The target is a cyclic nucleotide-binding domain-containing protein from Burkholderiales.

Target sequence: MSSSIQDLCRAVAQNTSYDAFVPAFNAQQWETFAGYLQPYDLNAGQVLIDQGANDRTLFFIERGALSVHLIGSQGQMRLAILNPGSVVGEGSFFSRLPRSANVVATGAARVWRLTAIRFAEMSNRQPALALELTMALGAVIAKRMVNKPKRVAVT

Starting nanobody, numbered sequentially: QLQLVETGGGLVKPGGSLRLSCVVSGFTEDNALMAWVRQAPGKELEWVSSIWTLHVHSYYEDSVKGRFTISTDNAKNTLYLQMSSLKPEDTAVYYCARYEYGKKPKSYWGQGTQVTVSS

Here is the predicted structure of the unmutated complex.
């Protein structure tokens, strides 16, 4: 399947969740942003983020749903469902702490990945774009902090 | 040793219905993602539907939404796929899959059951 940033842009625009990722990007900024991302297809059941891992990669969901799980002494507890147009991995991306949960694909899915190294390159070459992205990610974090009780209610 | 056994496939005319069953035995994890995945002749594996066994949440590929229903009967350790309004493009071998996320992610697959939709 051919990759297109337009499909991610559309998913972001159509996301109505309380914690939606809403960057203030025009069409040119989306195309520039795409140059720093890698598309990646996920199979059903595939683990995208391993709890305890030390990576700092961000992922933007184009298609499919991801499920967030805490693995503890009593087994797995599902924390959230993330739909197209959402971002995942923002905690470790900013905090540099180990991943706090597993994130798995519930079916076929596509994400766009932004590594910490590519973000640093973008920050150097495209500081205005990096600022817009960072402000949008900050809003997501703030929204997720406020709506903690609703995280167990899934679609 | 975990085992998955699919049944319920067969030949059906367009517009018809079938119910697939997958009996699961030998598992130790209560919560798993279970899925139906199909493969048409000469094509890649295509995810159809998934469900979490403990906190029953289901997901569907767009082309089957409204026509297929995934469900579980945890008392019988059985996964179902109710297929209706079947089309020739639904012709495939249907596999039952189970994904467990304990110490390491593990996947288990059945041997498949053939569904043929033909006039």
């Amino acid at each position: 399947m051919s990759s297109s940033i337009q499909d991610l842009c559309r998913a972001v625009a159509q996301n109505t969740s309380y914690d939606a990722f809403v960057p203030a990007f025009n069409a040119q900024q989306w195309e520039t942003f795409a140059g720093y991302l890698q598309p990646y297809d996920l199979n059903a059941g595939q683990v995208l983020i391993d709890q305890g891992a030390n990576d700092r990669t961000l992922f933007f969901i184009e298609r499919g749903a991801l499920s967030v799980h805490l693995i503890g002494s009593q087994g797995q507890m599902r924390l959230a469902i993330l739909n197209p147009g959402s971002v995942v991995g923002e905690g470790s991306f900013f905090s540099r702490l180990p991943r706090s949960a597993n994130v798995v694909a519930t079916g076929a899915a596509r994400v766009w990945r932004l590594t910490a190294i590519r973000f640093a390159e973008m920050s150097n070459r495209q500081p205005a774009l990096a600022l817009e992205l960072t402000m949008a990610l900050g809003a997501v974090i703030a929204k997720r902090m406020v709506n903690k009780p609703k995280r167990v209610a899934v679609t | 040793q975990l085992q998955l056994v699919e049944t319920g496939g067969g030949l059906v005319k367009p517009g018809g219905s079938l119910r697939l069953s997958c009996v699961v035995s030998g598992f130790t994890e209560d919560n798993a993602l279970m899925a139906w995945v199909r493969q048409a002749p000469g094509k890649e594996l295509e995810w159809v539907s998934s469900i979490w066994t403990l906190h029953v949440h289901s997901y569907y590929e767009d082309s089957v939404k409204g026509r297929f229903t995934i469900s579980t009967d945890n008392a019988k350790n059985t996964l179902y796929l109710q297929m209706s309004s079947l089309k020739p493009e639904d012709t495939a071998v249907y596999y039952c899959a189970r994904y467990e996320y304990g110490k390491k992610p593990k996947s288990y697959w059945g041997q498949g059951t053939q569904v043929t939709v033909s006039s």

All structures and outcomes described here are computed, not measured.

## Candidate 1: H57I

H57I, in the binder's CDR2, is predicted to destabilize the complex. His57 lies against target Arg78 and hydrogen-bonds to it. The mutant has no reliable modelled pose, but an isoleucine side chain cannot make that bond, which may explain the loss.

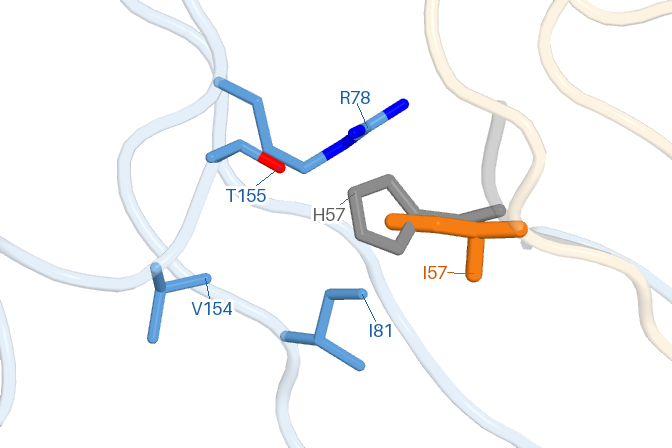
H57I near target Arg78 and Ile81, with the old side chain in gray, the new one in orange and target residues in blue. Here and below, any dashes link polar atoms that lie close in one sampled model; a bond that most other predictions lack is treated as absent in the text.

## Candidate 2: L33G and H55E

Together, L33G and H55E are predicted to destabilize the complex. Binder Leu33, in CDR1, rests on target Thr106, while His55, in CDR2, only grazes target Arg78. The mutant cannot be placed with confidence. Losing the leucine's packing is a plausible cause, though the two effects cannot be separated.

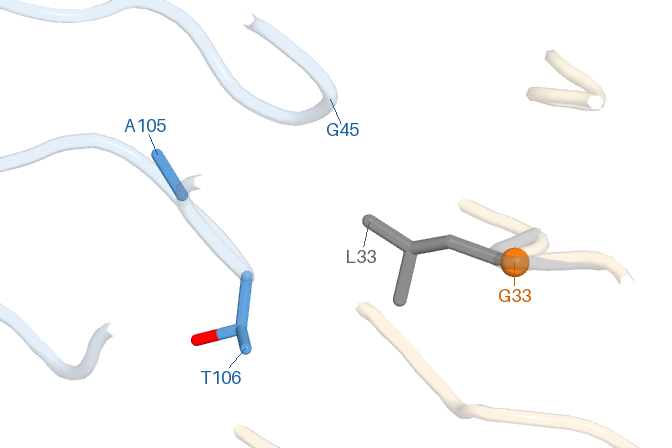
L33G near target Ala105 and Thr106, overlaid on the parent pose.

## Candidate 3: S50L and Y59H

A less stable complex is predicted for the CDR2 pair S50L and Y59H. Binder Ser50 hydrogen-bonds to the backbone of target Thr106, and Tyr59 covers target Ala65 and Thr106. The new contacts are uncertain, but leucine lacks serine's hydroxyl and may crowd the site.

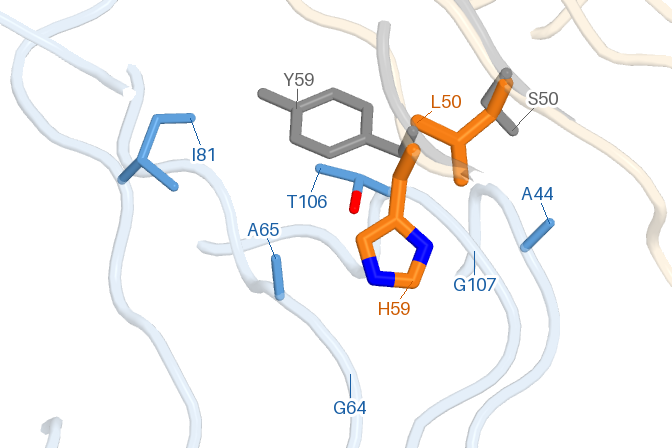
S50L and Y59H near target Ala65 and Thr106, overlaid on the parent pose.

## Candidate 4: H57W

H57W is expected to destabilize the complex. No dependable pose shows what replaces the contacts between binder His57 and target Arg78. Since isoleucine also fares worse, the position may need histidine's combination of modest size and polarity.

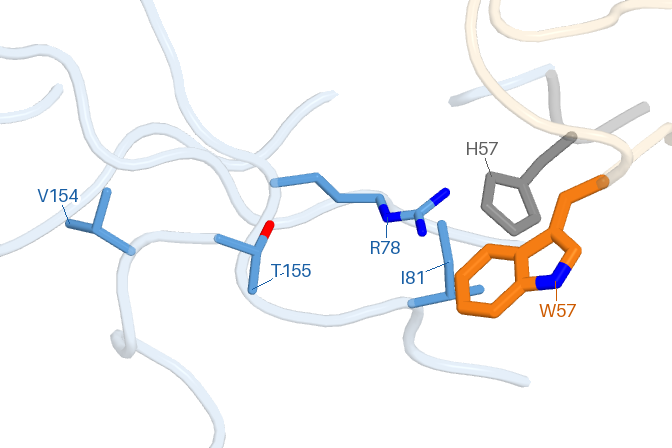
H57W beside target Arg78 and Ile81.

## Candidate 5: W52L and Y101F

Combining W52L with Y101F lowers predicted stability. Binder Trp52, in CDR2, spans target strand residues Ser67, His69 and Val104. In CDR3, Tyr101 contacts target Gly45, Val47 and Val104 and hydrogen-bonds to the Gly45 backbone. The mutant's placement is unresolved, and either the smaller surface of leucine or the missing tyrosine hydroxyl could be responsible.

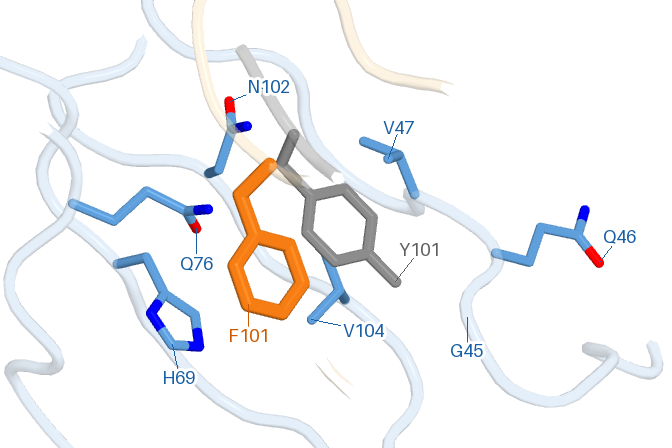
Y101F near target Gly45, Val47 and Val104, overlaid on the parent pose.

## Candidate 6: L33N and Y59Q

L33N with Y59Q is predicted to destabilize the complex. Binder Leu33 and Tyr59 both lean on target Thr106. Polar amides probably replace their hydrophobic surfaces poorly, although the model is too uncertain to show new contacts.

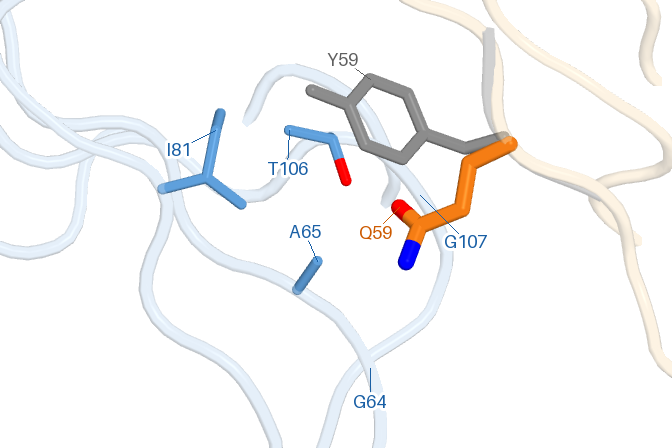
Y59Q near target Ala65 and Thr106, overlaid on the parent pose.

## Candidate 7: H55D

H55D is predicted to stabilize the complex greatly. Where histidine made only glancing contact with target Arg78, binder Asp55 packs against it and forms a salt bridge. Binder His57 also picks up target Ile81. Charge pairing is the likely source of the gain. Glutamate offered the same charge in candidate 2, but L33G may have masked any benefit. H55D enters the parent sequence.

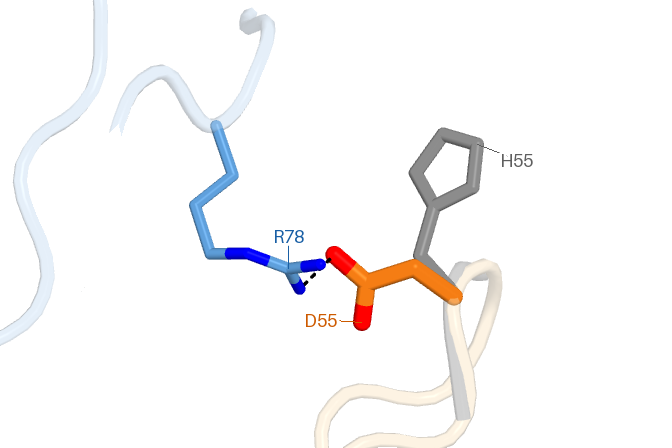
H55D beside target Arg78.

## Candidate 8: N31L

The CDR1 mutation N31L gives a more stable predicted complex. Binder residue 31 keeps its backbone hydrogen bond with target Gln76, and the leucine now packs against that residue too. Binder Trp52 gains contact with target Thr106. The benefit seems to come from extra packing at no cost to the bond, and N31L is carried forward.

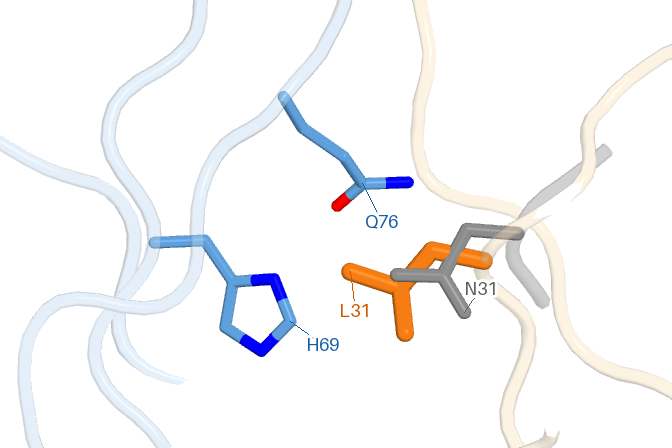
N31L near target His69 and Gln76.

## Candidate 9: S50T and Y101A

S50T and Y101A together are predicted to destabilize the complex severely. No trustworthy pose emerges. Alanine removes the binder ring that covers target Gly45, Val47 and Val104, along with its hydroxyl. Threonine keeps a hydroxyl, but its added methyl could disturb the bond to target Thr106.

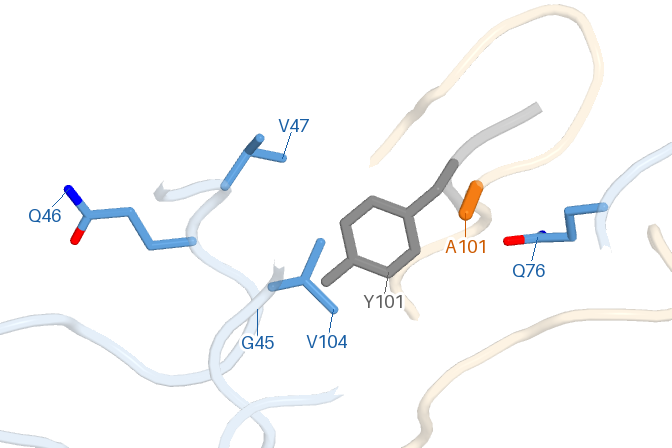
Y101A near target Gly45, Val47 and Val104, overlaid on the parent pose.

## Candidate 10: G102A

G102A, in CDR3, is predicted to stabilize the complex. Binder Gly102 hardly reaches target Ile71 and Gln76, whereas alanine sits against target Gly75 and Gln76. Its methyl probably fills free space and may also restrain the loop. G102A joins the parent sequence.

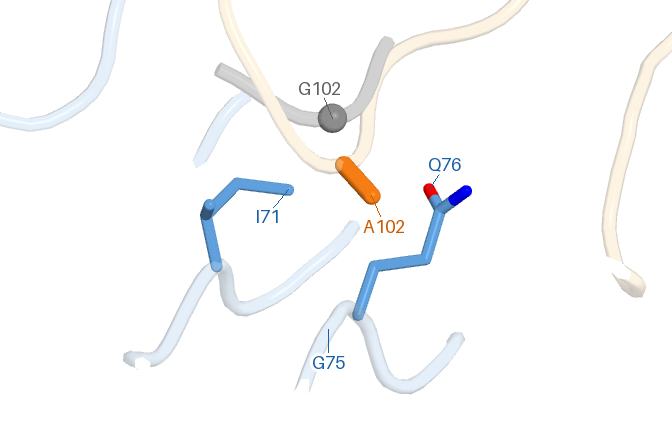
G102A near target Ile71, Gly75 and Gln76.

## Candidate 11: S50T and Y101A with Ala102

On the updated parent sequence, S50T and Y101A again cause a large predicted destabilization. The pose remains undetermined. Binder Ala102 apparently cannot compensate for altering the residues that bond to the target backbone at Thr106 and Gly45.

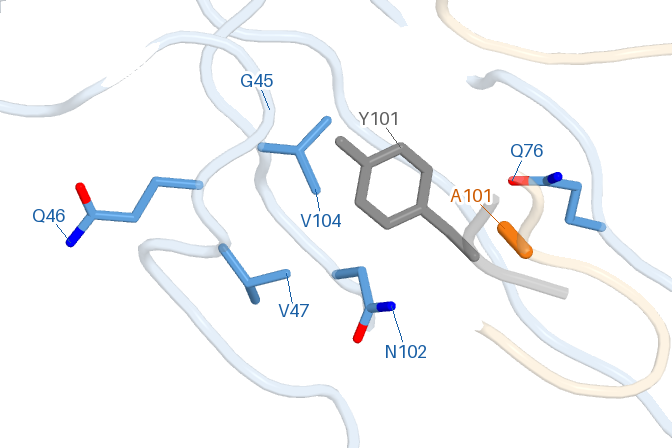
Y101A near target Gly45, Val47 and Asn102, overlaid on the parent pose.

## Candidate 12: Y99W

Predicted stability falls sharply with Y99W. Binder Tyr99, in CDR3, lies against target loop residues Ala44 and Gly45 and hydrogen-bonds to the Ala44 backbone. The mutant has no convincing pose. Tryptophan's larger ring and differently placed donor may fit this loop badly.

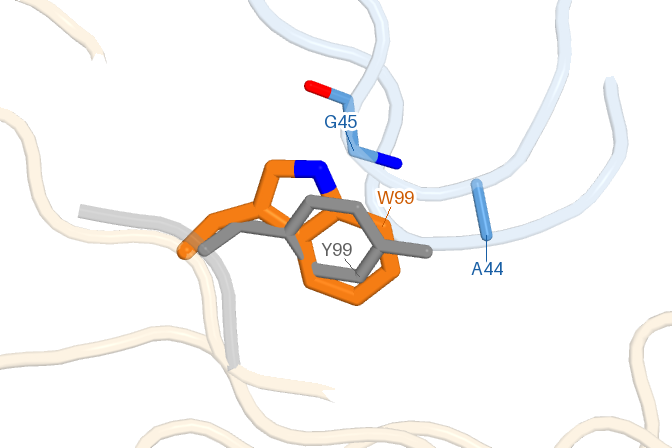
Y99W near target Ala44 and Gly45, overlaid on the parent pose.

## Candidate 13: Y99I

Y99I is predicted to destabilize the complex strongly. Its contacts cannot be assigned reliably, but isoleucine has neither the ring nor the hydroxyl that binder Tyr99 presents to target Ala44 and Gly45. Taken with Y99W, this suggests that hydrophobic bulk alone is insufficient.

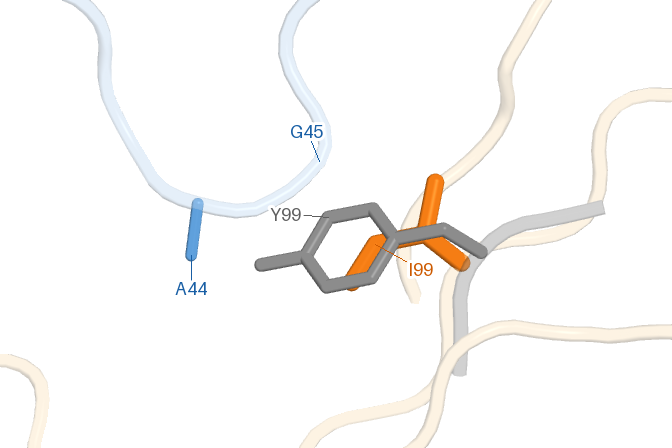
Y99I beside target Ala44 and Gly45.

## Candidate 14: Y59F and A102W

Pairing Y59F with A102W is predicted to stabilize the complex. Binder Phe59 retains contact with target Ala65 and Thr106 and adds Ile81, so the hydroxyl appears dispensable here. Where alanine met target Gly75 and Gln76, binder Trp102 lies along Ser73, Gln74 and Gly75 and hydrogen-bonds to the backbones of Gly72 and Gly75.

The broad indole seems well suited to this turn between target strands, but neither mutation is tested alone, so neither can take the credit. Both pass into the parent sequence.

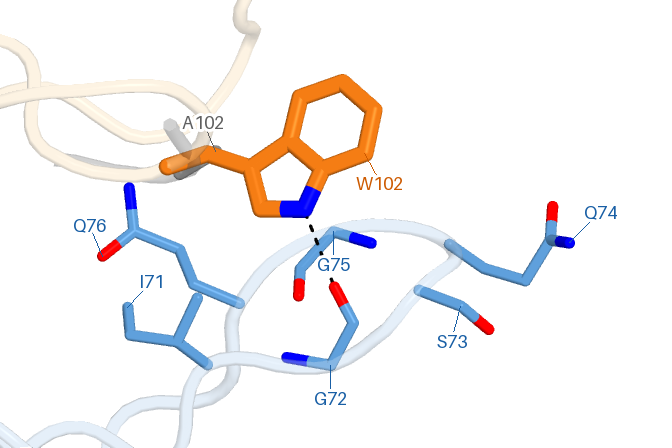
A102W beside the target stretch from Ile71 to Gln76.

## Candidate 15: D55T

D55T makes the predicted complex less stable. Binder Thr55 touches target Leu79 in place of the salt bridge to Arg78, and binder His57 loses its hydrogen bond to that arginine. Binder Leu31 gives up its bond and packing with target Gln76.

Binder Leu31, Trp52 and His57 gain contacts with target Met77, Leu79 and Ile81, respectively, but these apparently do not make up the loss. The spread of changes suggests that the salt bridge helps position this side of the interface.

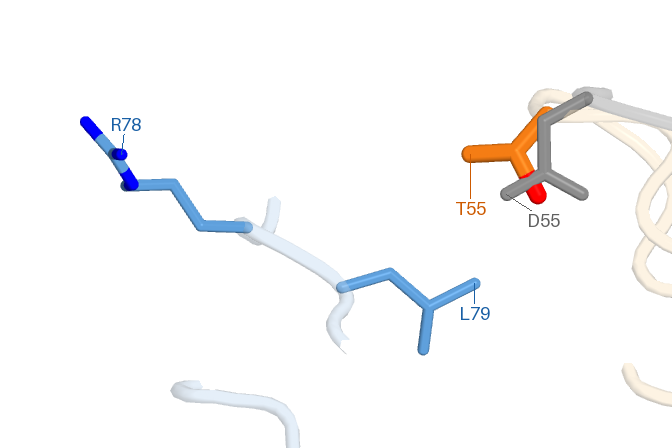
D55T near target Arg78 and Leu79.

## Candidate 16: Y99F and Y101V

A large destabilization is predicted for Y99F with Y101V. Binder Phe99 still lies on target Ala44 and Gly45, and Val101 still meets target Val47 and Val104, though no longer Gly45. Binder Trp102 trades target Ser73 for Ile71. Much of the packing survives while both hydrogen bonds to the Ala44 and Gly45 backbone vanish, which suggests that the hydroxyls matter, although the lost ring at 101 may contribute.

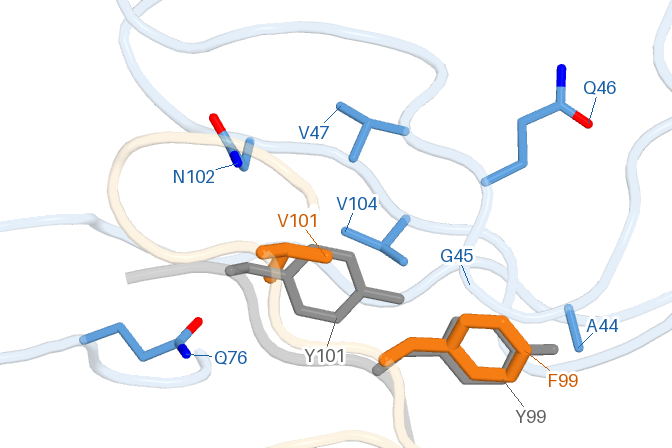
Y99F and Y101V near target Ala44, Gly45, Val47 and Val104.

## The resulting design

The best design is candidate 14, carrying N31L, H55D, Y59F and G102W relative to the start. Its interface is confidently modelled, and its complex is predicted to be far more stable than the starting one.

Final sequence: QLQLVETGGGLVKPGGSLRLSCVVSGFTEDLALMAWVRQAPGKELEWVSSIWTLDVHSFYEDSVKGRFTISTDNAKNTLYLQMSSLKPEDTAVYYCARYEYWKKPKSYWGQGTQVTVSS

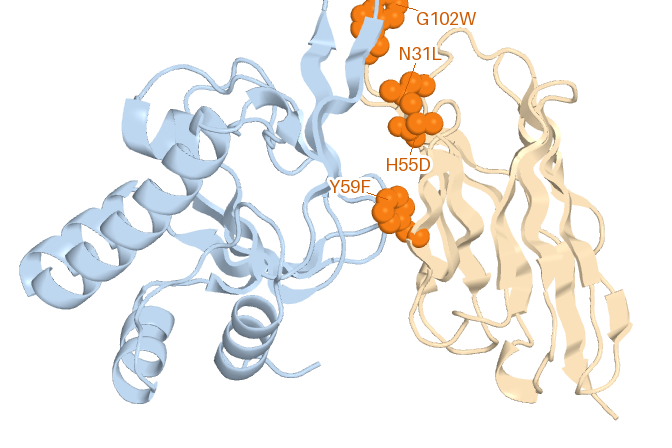
The final complex, with the target in pale blue, the binder in pale orange and side chains that differ from the start as orange spheres.

## What this target wants from a binder

The predictions favor tyrosines at binder positions 99 and 101, where they combine ring packing with hydrogen bonds to the backbone of target Ala44 and Gly45. Target Arg78 is best met by aspartate at binder position 55 and histidine at 57. Around target Gly72 to Gln76, the favored binder residues are leucine at 31 and a side chain at 102: alanine improves on glycine, and tryptophan, paired with Phe59, does better still.

The best model also keeps binder Leu33, a small hydroxyl-bearing Ser50 and an aromatic ring at 59 around target Thr106, with Trp52 across the neighboring strands. Support for these comes only from paired mutations. Binder Trp47 and Pro105 add packing but are untested.

The changes to avoid are replacing Tyr99 or Tyr101, removing the charge at 55 and putting a hydrophobic residue at 57. Less certainly, the predictions also disfavor enlarging Ser50 or reducing hydrophobic surface at 33, 52 and 59.